# Sequence edits in a minibinder against a DUF1805 domain-containing protein

The target is a DUF1805 domain-containing protein from Methanomicrobiales.

Target sequence: MKGEIIRLGKKEIEGFVIPIGKVNLVFARTDKGLVGCGAFDVMALEKFGYAAAKVRPKGESVGDLDDLMNGEIAAANPSAEKLGIKEGMTGKDAIALL

Starting binder sequence: SEFLRVLAEGGEGSEEFLILASAFINAIAEYPEEQAEYFVEEESDEVLDRAIEAMERAARRIGDERLLERVRRFREAVERARQ

Backbone model:
């Protein structure tokens, strides 16, 4: 599965918009972790020690990567917190820490 | 759908597979009847059944009872959509 490149300064991060019937699954990830839409259960992913945070959209939903980046982190698991990701950050700022 | 086929053919081994499978389960759980109708129309019964089995295996590997319940509800919705 191939993603789109998100460029944040010199950092390049793979972002994904995957249609699943009536909704899109939207996330950005690296080997360290991911920042995703509300479909990601960040505490379940902590069981693998995988850093995960999810965004709350500014609009009605997270339908694309712009929505993901403009959203606000609603939850971050302990592994994501170790990367510096915290509730209240923009999705863009959290993605930059991956 | 390409993603559903990846689930139907996917192994149990990788963390990436489990992460994506769990997110897929949660995405369909928002609209289980509409998603069931969509996937019954768009996919063969064989591919859809294998994808559901793969989702169930992923939910068991993760050890999350909510994910298992969501897979069960989707399976039931698929059965209804086939009638």
């Amino acid at each position: 599965m191939k993603g789109e490149i998100i460029r944040l300064g010199k950092k390049e991060i793979e972002g994904f918009v995957i249609p699943i019937g009536k909704v899109n699954l939207v996330f950005a990830r690296t080997d360290k972790g991911l920042v995703g839409c509300g479909a990601f259960d960040v505490m379940a992913l902590e069981k693998f020690g995988y850093a995960a945070a999810k965004v709350r959209p500014k609009g009605e939903s997270v339908g694309d990567l712009d929505d993901l980046m403009n959203g606000e982190i609603a939850a971050a698991n302990p592994s994501a917190e170790k990367l510096g990701i915290k509730e209240g950050m923009t999705g863009k700022d959290a993605i930059a820490l991956l | 759908s390409e993603f559903l086929r990846v689930l139907a053919e996917g192994g149990e081994g990788s963390e990436e597979f489990l992460i994506l499978a769990s997110a897929f389960i949660n995405a369909i759980a928002e609209y289980p009847e509409e998603q069931a109708e969509y996937f019954v129309e768009e996919e063969s019964d064989e591919v859809l059944d294998r994808a559901i089995e793969a989702m169930e295996r992923a939910a068991r590997r993760i050890g999350d009872e909510r994910l298992l319940e969501r897979v069960r509800r989707f399976r039931e919705a698929v059965e209804r959509a086939r009638q």

All structures and outcomes here are computed predictions, untested by experiment.

Variant 1. Changing binder asparagine 26 to aspartate and glutamate 34 to tyrosine sends computed binding far down. Asn26 hydrogen-bonds to the backbone of target Ala39, and Glu34 rests against target Lys22, but the variant cannot be placed reliably. Aspartate lacks the amide hydrogen-bond donor and may repel target Asp41, although either edit could be responsible.

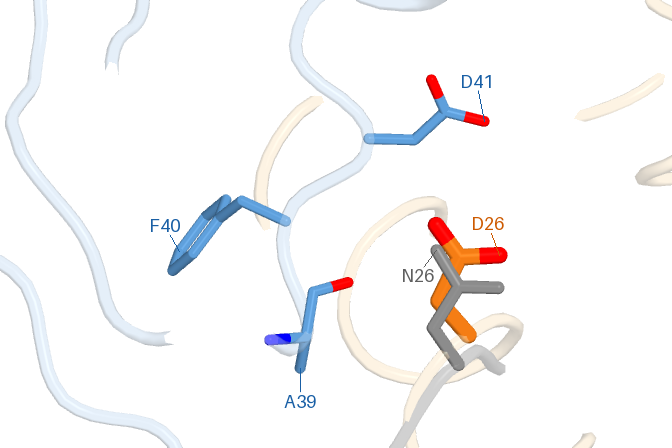
Binder asparagine 26 to aspartate, with the old side chain gray, the new one orange, and target Ala39, Phe40 and Asp41 blue. Throughout, dashed lines are the polar contacts of just the one model drawn; some don't hold up in repeat predictions, and the text doesn't count them.

Variant 2. With binder glutamine 35 to leucine and isoleucine 62 to valine, the design is inferior by the score. Gln35, in helix 3, hydrogen-bonds to the backbone of target Ile20 and Lys22, which a leucine side chain cannot do. Val62 keeps contact with target Phe48. The binder also shifts, breaking the salt bridge from its Glu16 to target Arg29, so several losses may contribute.

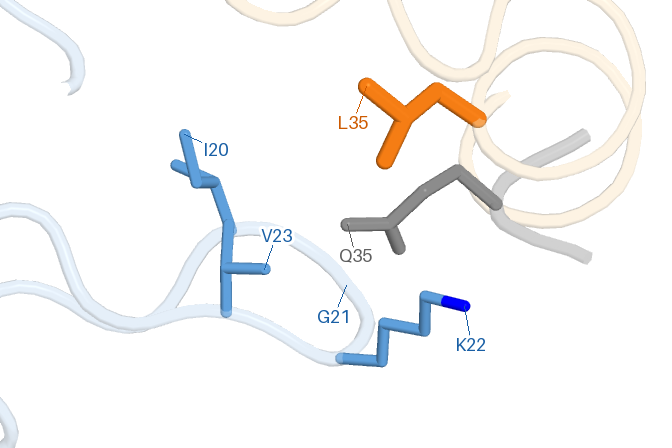
Binder glutamine 35 to leucine, beside target Ile20, Gly21, Lys22 and Val23.

Variant 3. Binder leucine 20 to phenylalanine and glutamate 30 to glycine leave computed binding about level. The ring keeps leucine's contact with target Phe27 and adds Met1, while glycine gives up only a glancing touch on target Val23. Binder Ile19 loses target Phe40, perhaps offsetting any gain. The starting design remains the incumbent.

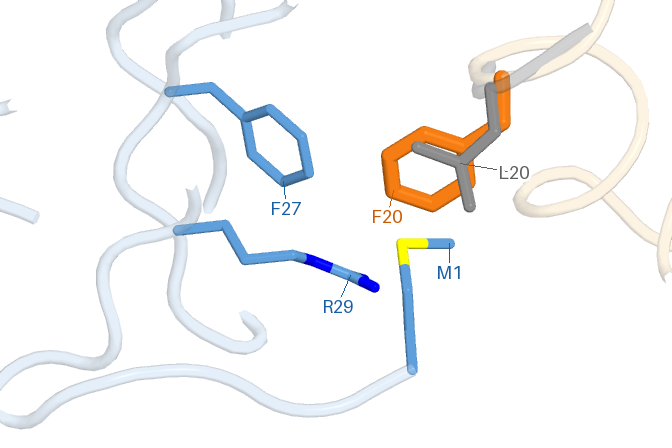
Binder leucine 20 to phenylalanine, near target Met1, Phe27 and Arg29.

Variant 4. The pairing of binder leucine 18 to serine and alanine 23 to glycine is superior by the score and becomes the incumbent. Both helix 2 positions loosen their contacts, 18 with target Phe48 and 23 with target Leu25 and Phe40. Meanwhile binder Leu20 gains target Phe40, and binder Ile28 gains target Ile20. Smaller side chains may let the helix settle differently, but neither edit can be credited alone.

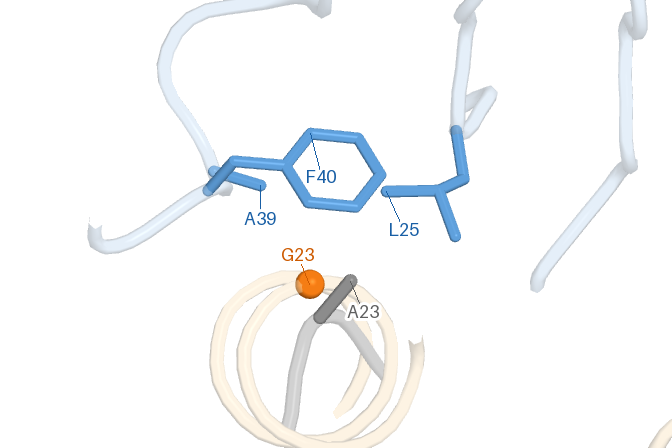
Binder alanine 23 to glycine, with target Leu25, Ala39 and Phe40.

Variant 5. After binder alanine 27 to valine and glutamate 30 to methionine, computed binding goes down sharply. Valine extends alanine's contact with target Ile20 to Val23 and Leu25, and methionine presses on target Val23. However, the newly gained contacts of binder Leu20 and Ile28 disappear. The added bulk may hold neighboring side chains away from the surface.

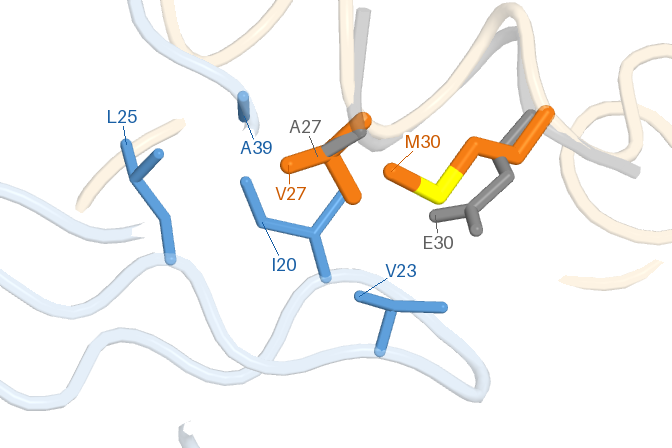
Binder alanine 27 to valine and glutamate 30 to methionine, with target Ile20, Val23, Leu25 and Ala39.

Variant 6. Binder asparagine 26 to lysine is far inferior by the score. No dependable bound arrangement emerges. Because this edit stands alone, it suggests that the short, neutral amide suits the backbone of target Ala39 in a way that a long, charged side chain does not.

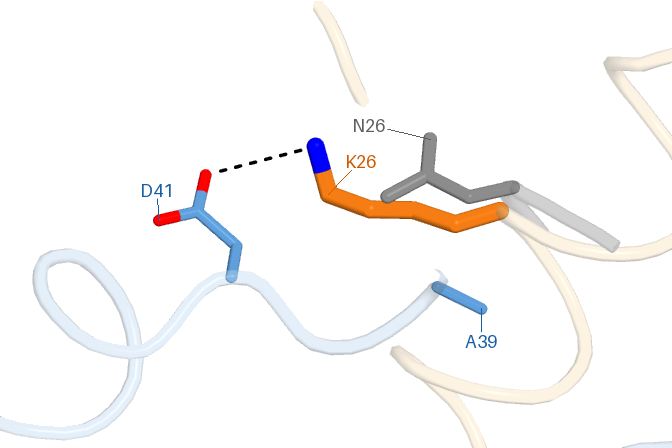
Binder asparagine 26 to lysine, near target Ala39 and Asp41.

Variant 7. Editing binder phenylalanine 3 to leucine takes computed binding steeply down. This helix 1 position keeps target Met1 and even adds Ile18. The losses lie elsewhere: binder Leu20, Ile28 and Phe39 lose target Phe40, Ile20 and Gly21, respectively. The aromatic ring may help position the wider binding face.

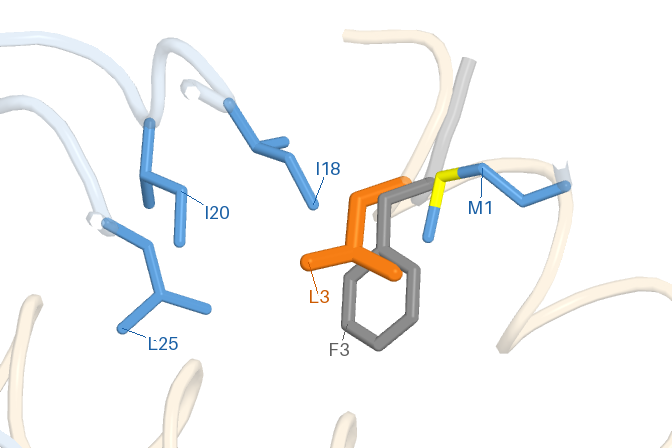
Binder phenylalanine 3 to leucine, with target Met1, Ile18, Ile20 and Leu25.

Variant 8. With binder glutamine 35 to serine, computed binding goes up, and the edit joins the incumbent. Serine keeps the hydrogen bond to the backbone of target Ile20 while giving up Gly21 and Lys22. Other contacts rearrange, with binder Phe3 regaining target Ile18 and binder Glu15 reaching target Phe48. A compact hydroxyl side chain may supply the useful bond with less crowding.

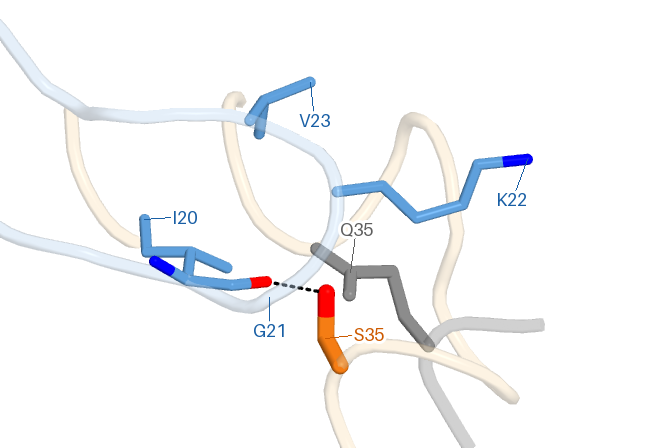
Binder glutamine 35 to serine, beside target Ile20, Gly21, Lys22 and Val23.

Variant 9. Binder phenylalanine 3 to leucine, now alongside Ser35, is greatly inferior by the score. Either side chain contacts target Met1 and Ile18, but with leucine, binder Phe24 loses target Leu25 and binder Tyr38 loses target Pro19 and Ile20. In both backgrounds, the ring's influence seems to extend beyond its immediate partners.

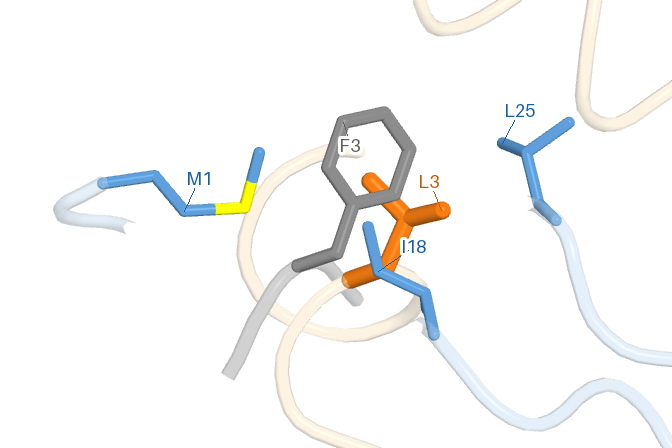
Binder phenylalanine 3 to leucine, near target Met1, Ile18 and Leu25.

Variant 10. Changing binder phenylalanine 24 to leucine gives a design that is superior by the score and takes over as incumbent. Leucine stays against target Ile20 but no longer reaches Leu25, and binder Ile28 loses target Ile20. A smaller hydrophobic side chain may fit more easily, though the contacts alone do not explain the gain.

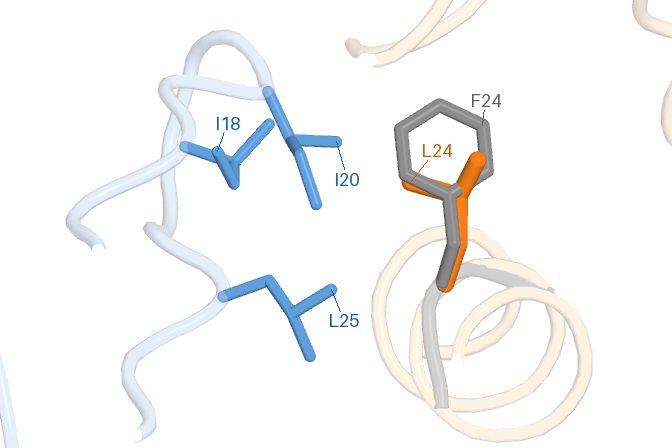
Binder phenylalanine 24 to leucine, with target Ile18, Ile20 and Leu25.

Variant 11. Binder glutamate 2 to alanine and isoleucine 19 to lysine drive computed binding far down. Glu2 only grazes target Met1 and Lys2, whereas Ile19 nestles among target Leu45, Phe48 and Tyr50. The variant's placement is uncertain. Putting a charge into that hydrophobic patch is the likelier cause, but the edits are not tested separately.

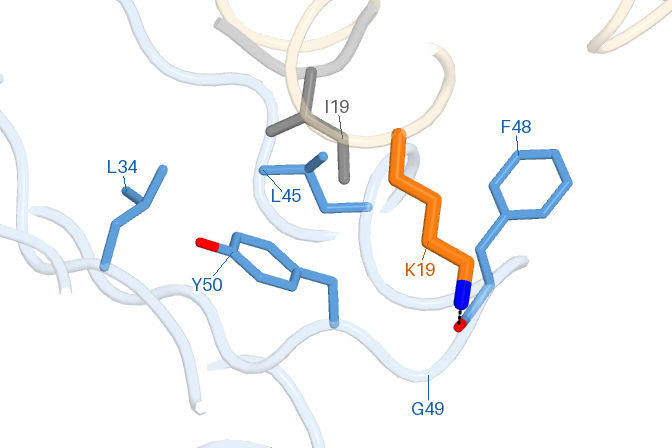
Binder isoleucine 19 to lysine, with target Leu34, Leu45, Phe48 and Tyr50.

Variant 12. The combination of binder valine 6 to methionine and glycine 23 to alanine roughly ties with the incumbent by the score and is not kept. Methionine touches target Met1 just as valine does. Alanine's methyl group firms up contact with target Ala39 and Phe40, and binder Ile19 also reaches Phe40, without a net benefit.

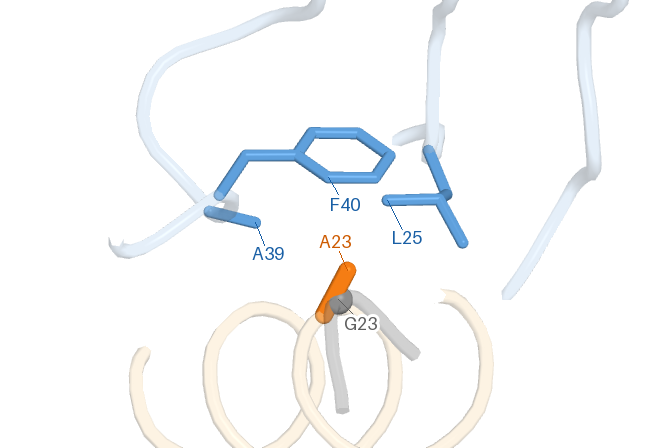
Binder glycine 23 to alanine, beside target Leu25, Ala39 and Phe40.

Variant 13. Binder tyrosine 31 to leucine proves inferior by the score, by a wide margin. Tyr31 sits in a loop and lies against target Lys22 and Val23; with leucine, no trustworthy complex is predicted. The broad ring probably covers this target loop in a way that a shorter, branched side chain cannot.

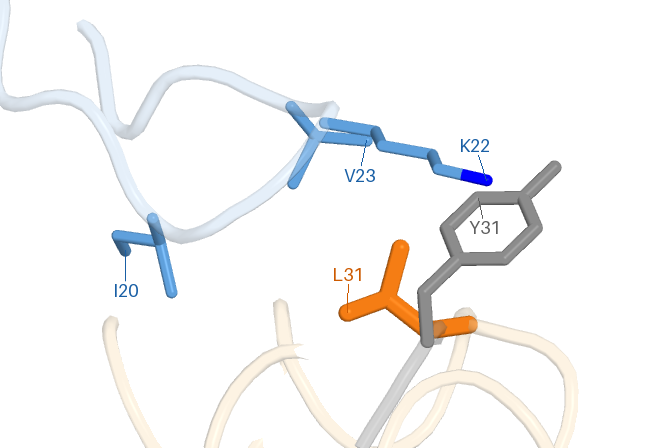
Binder tyrosine 31 to leucine, near target Ile20, Lys22 and Val23.

Variant 14. With binder serine 18 to phenylalanine and serine 35 to leucine, computed binding goes down heavily. Phe18 gains contact with target Phe48, but Leu35 forfeits the hydrogen bond to target Ile20, and binder Tyr31 loses target Lys22. The missing bond echoes variant 2, although neither variant isolates Leu35.

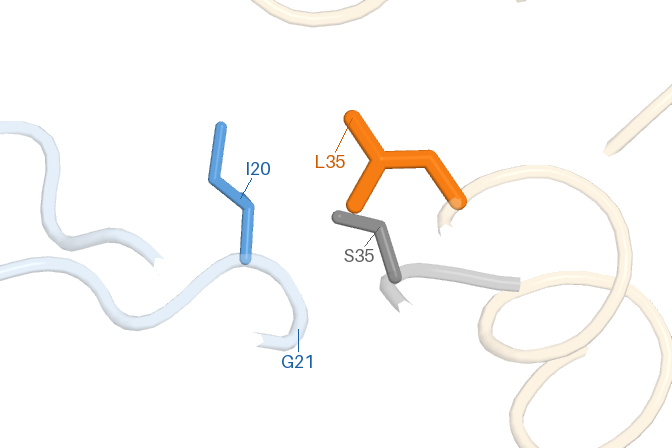
Binder serine 35 to leucine, beside target Ile20 and Gly21.

Variant 15. On its own, binder glycine 23 to alanine leaves computed binding essentially unchanged, so glycine stays. Alanine again sits more closely against target Ala39 and Phe40. This tolerance hints that the gain in variant 4 owes more to position 18, though the background has since changed.

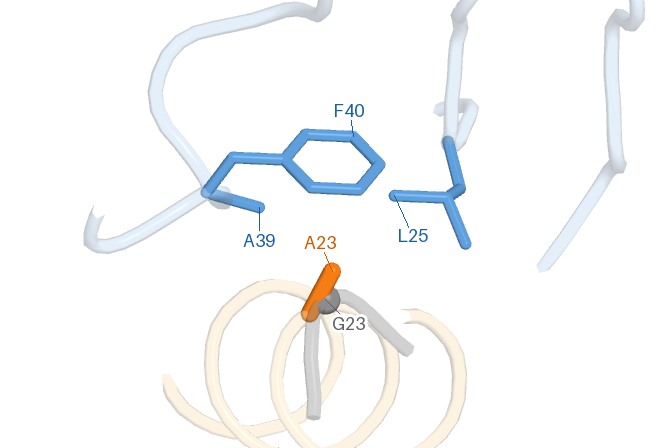
Binder glycine 23 to alanine, with target Leu25, Ala39 and Phe40.

Variant 16. Binder alanine 77 to valine is about equal by the score, and the incumbent stands. Neither side chain at this helix 5 position makes lasting contact with the target, which probably explains the indifference.

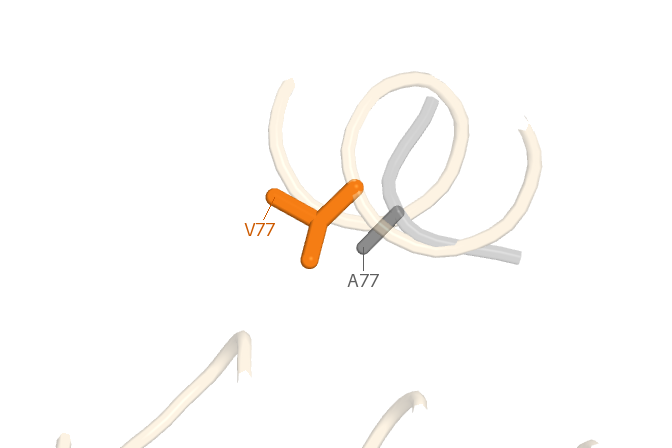
Binder alanine 77 to valine, with no target residue close enough to draw.

Variant 17. When binder serine 18 to phenylalanine is the only edit, computed binding goes down. Neither residue consistently touches the target here, so the contacts leave the decline unexplained. It is milder than in variant 14, suggesting that Leu35 adds a cost there.

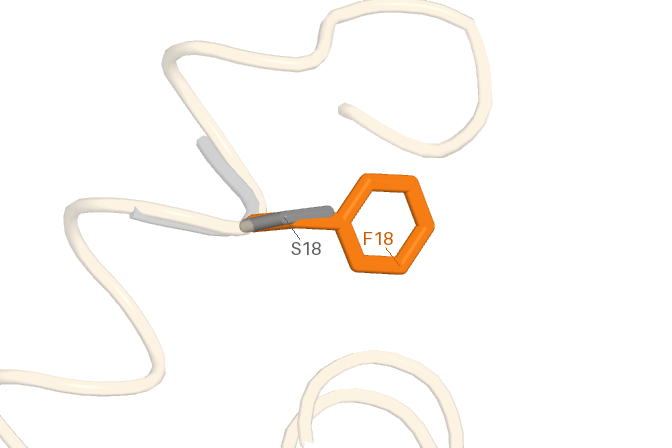
Binder serine 18 to phenylalanine, with no target residue near enough to show.

The best design overall is variant 10, which is far superior to the start by the score and has a confidently predicted interface. It carries leucine 18 to serine, alanine 23 to glycine, phenylalanine 24 to leucine and glutamine 35 to serine.

Final binder sequence: SEFLRVLAEGGEGSEEFSILASGLINAIAEYPEESAEYFVEEESDEVLDRAIEAMERAARRIGDERLLERVRRFREAVERARQ

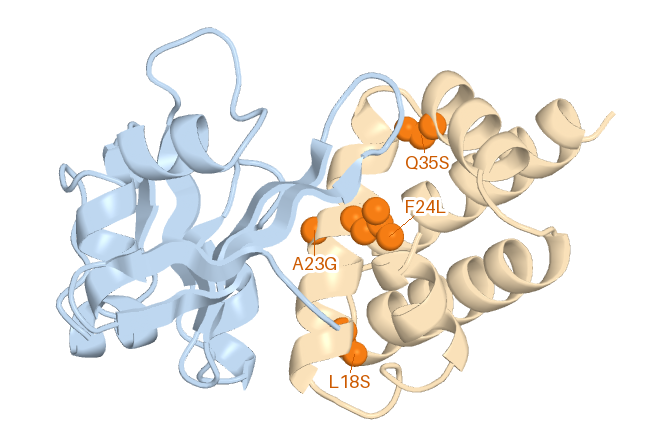
The final complex, with the target pale blue, the binder pale orange, and side chains that differ from the start as orange spheres.

For this target, the predictions favor a hydrophobic face on binder helix 2. Its Ile19 meets target Leu45, Phe48 and Tyr50, its Leu20 meets target Phe27, and its Leu24 meets target Ile20. Aromatic rings are preferred over leucine at binder position 3, against target Met1 and Ile18, and at position 31, against target Lys22 and Val23. At position 24 that preference reverses.

Short, neutral polar side chains are favored where the target offers backbone: binder Asn26 bonds to target Ala39, and binder Ser35 to target Ile20. The modelled interface also includes the salt bridge from binder Glu16 to target Arg29 and packing by binder Tyr38 and Phe39 around target Ile20, though these binder positions are never edited.

The predictions prefer serine to phenylalanine at binder position 18 and accept glycine or alanine at 23. They disfavor lysine at 26 and, with the uncertainty of paired edits, aspartate at 26, lysine at 19, leucine at 35 and larger hydrophobic groups at 27 and 30. Extra contact alone does not reliably raise computed binding, and every retained edit makes a side chain smaller.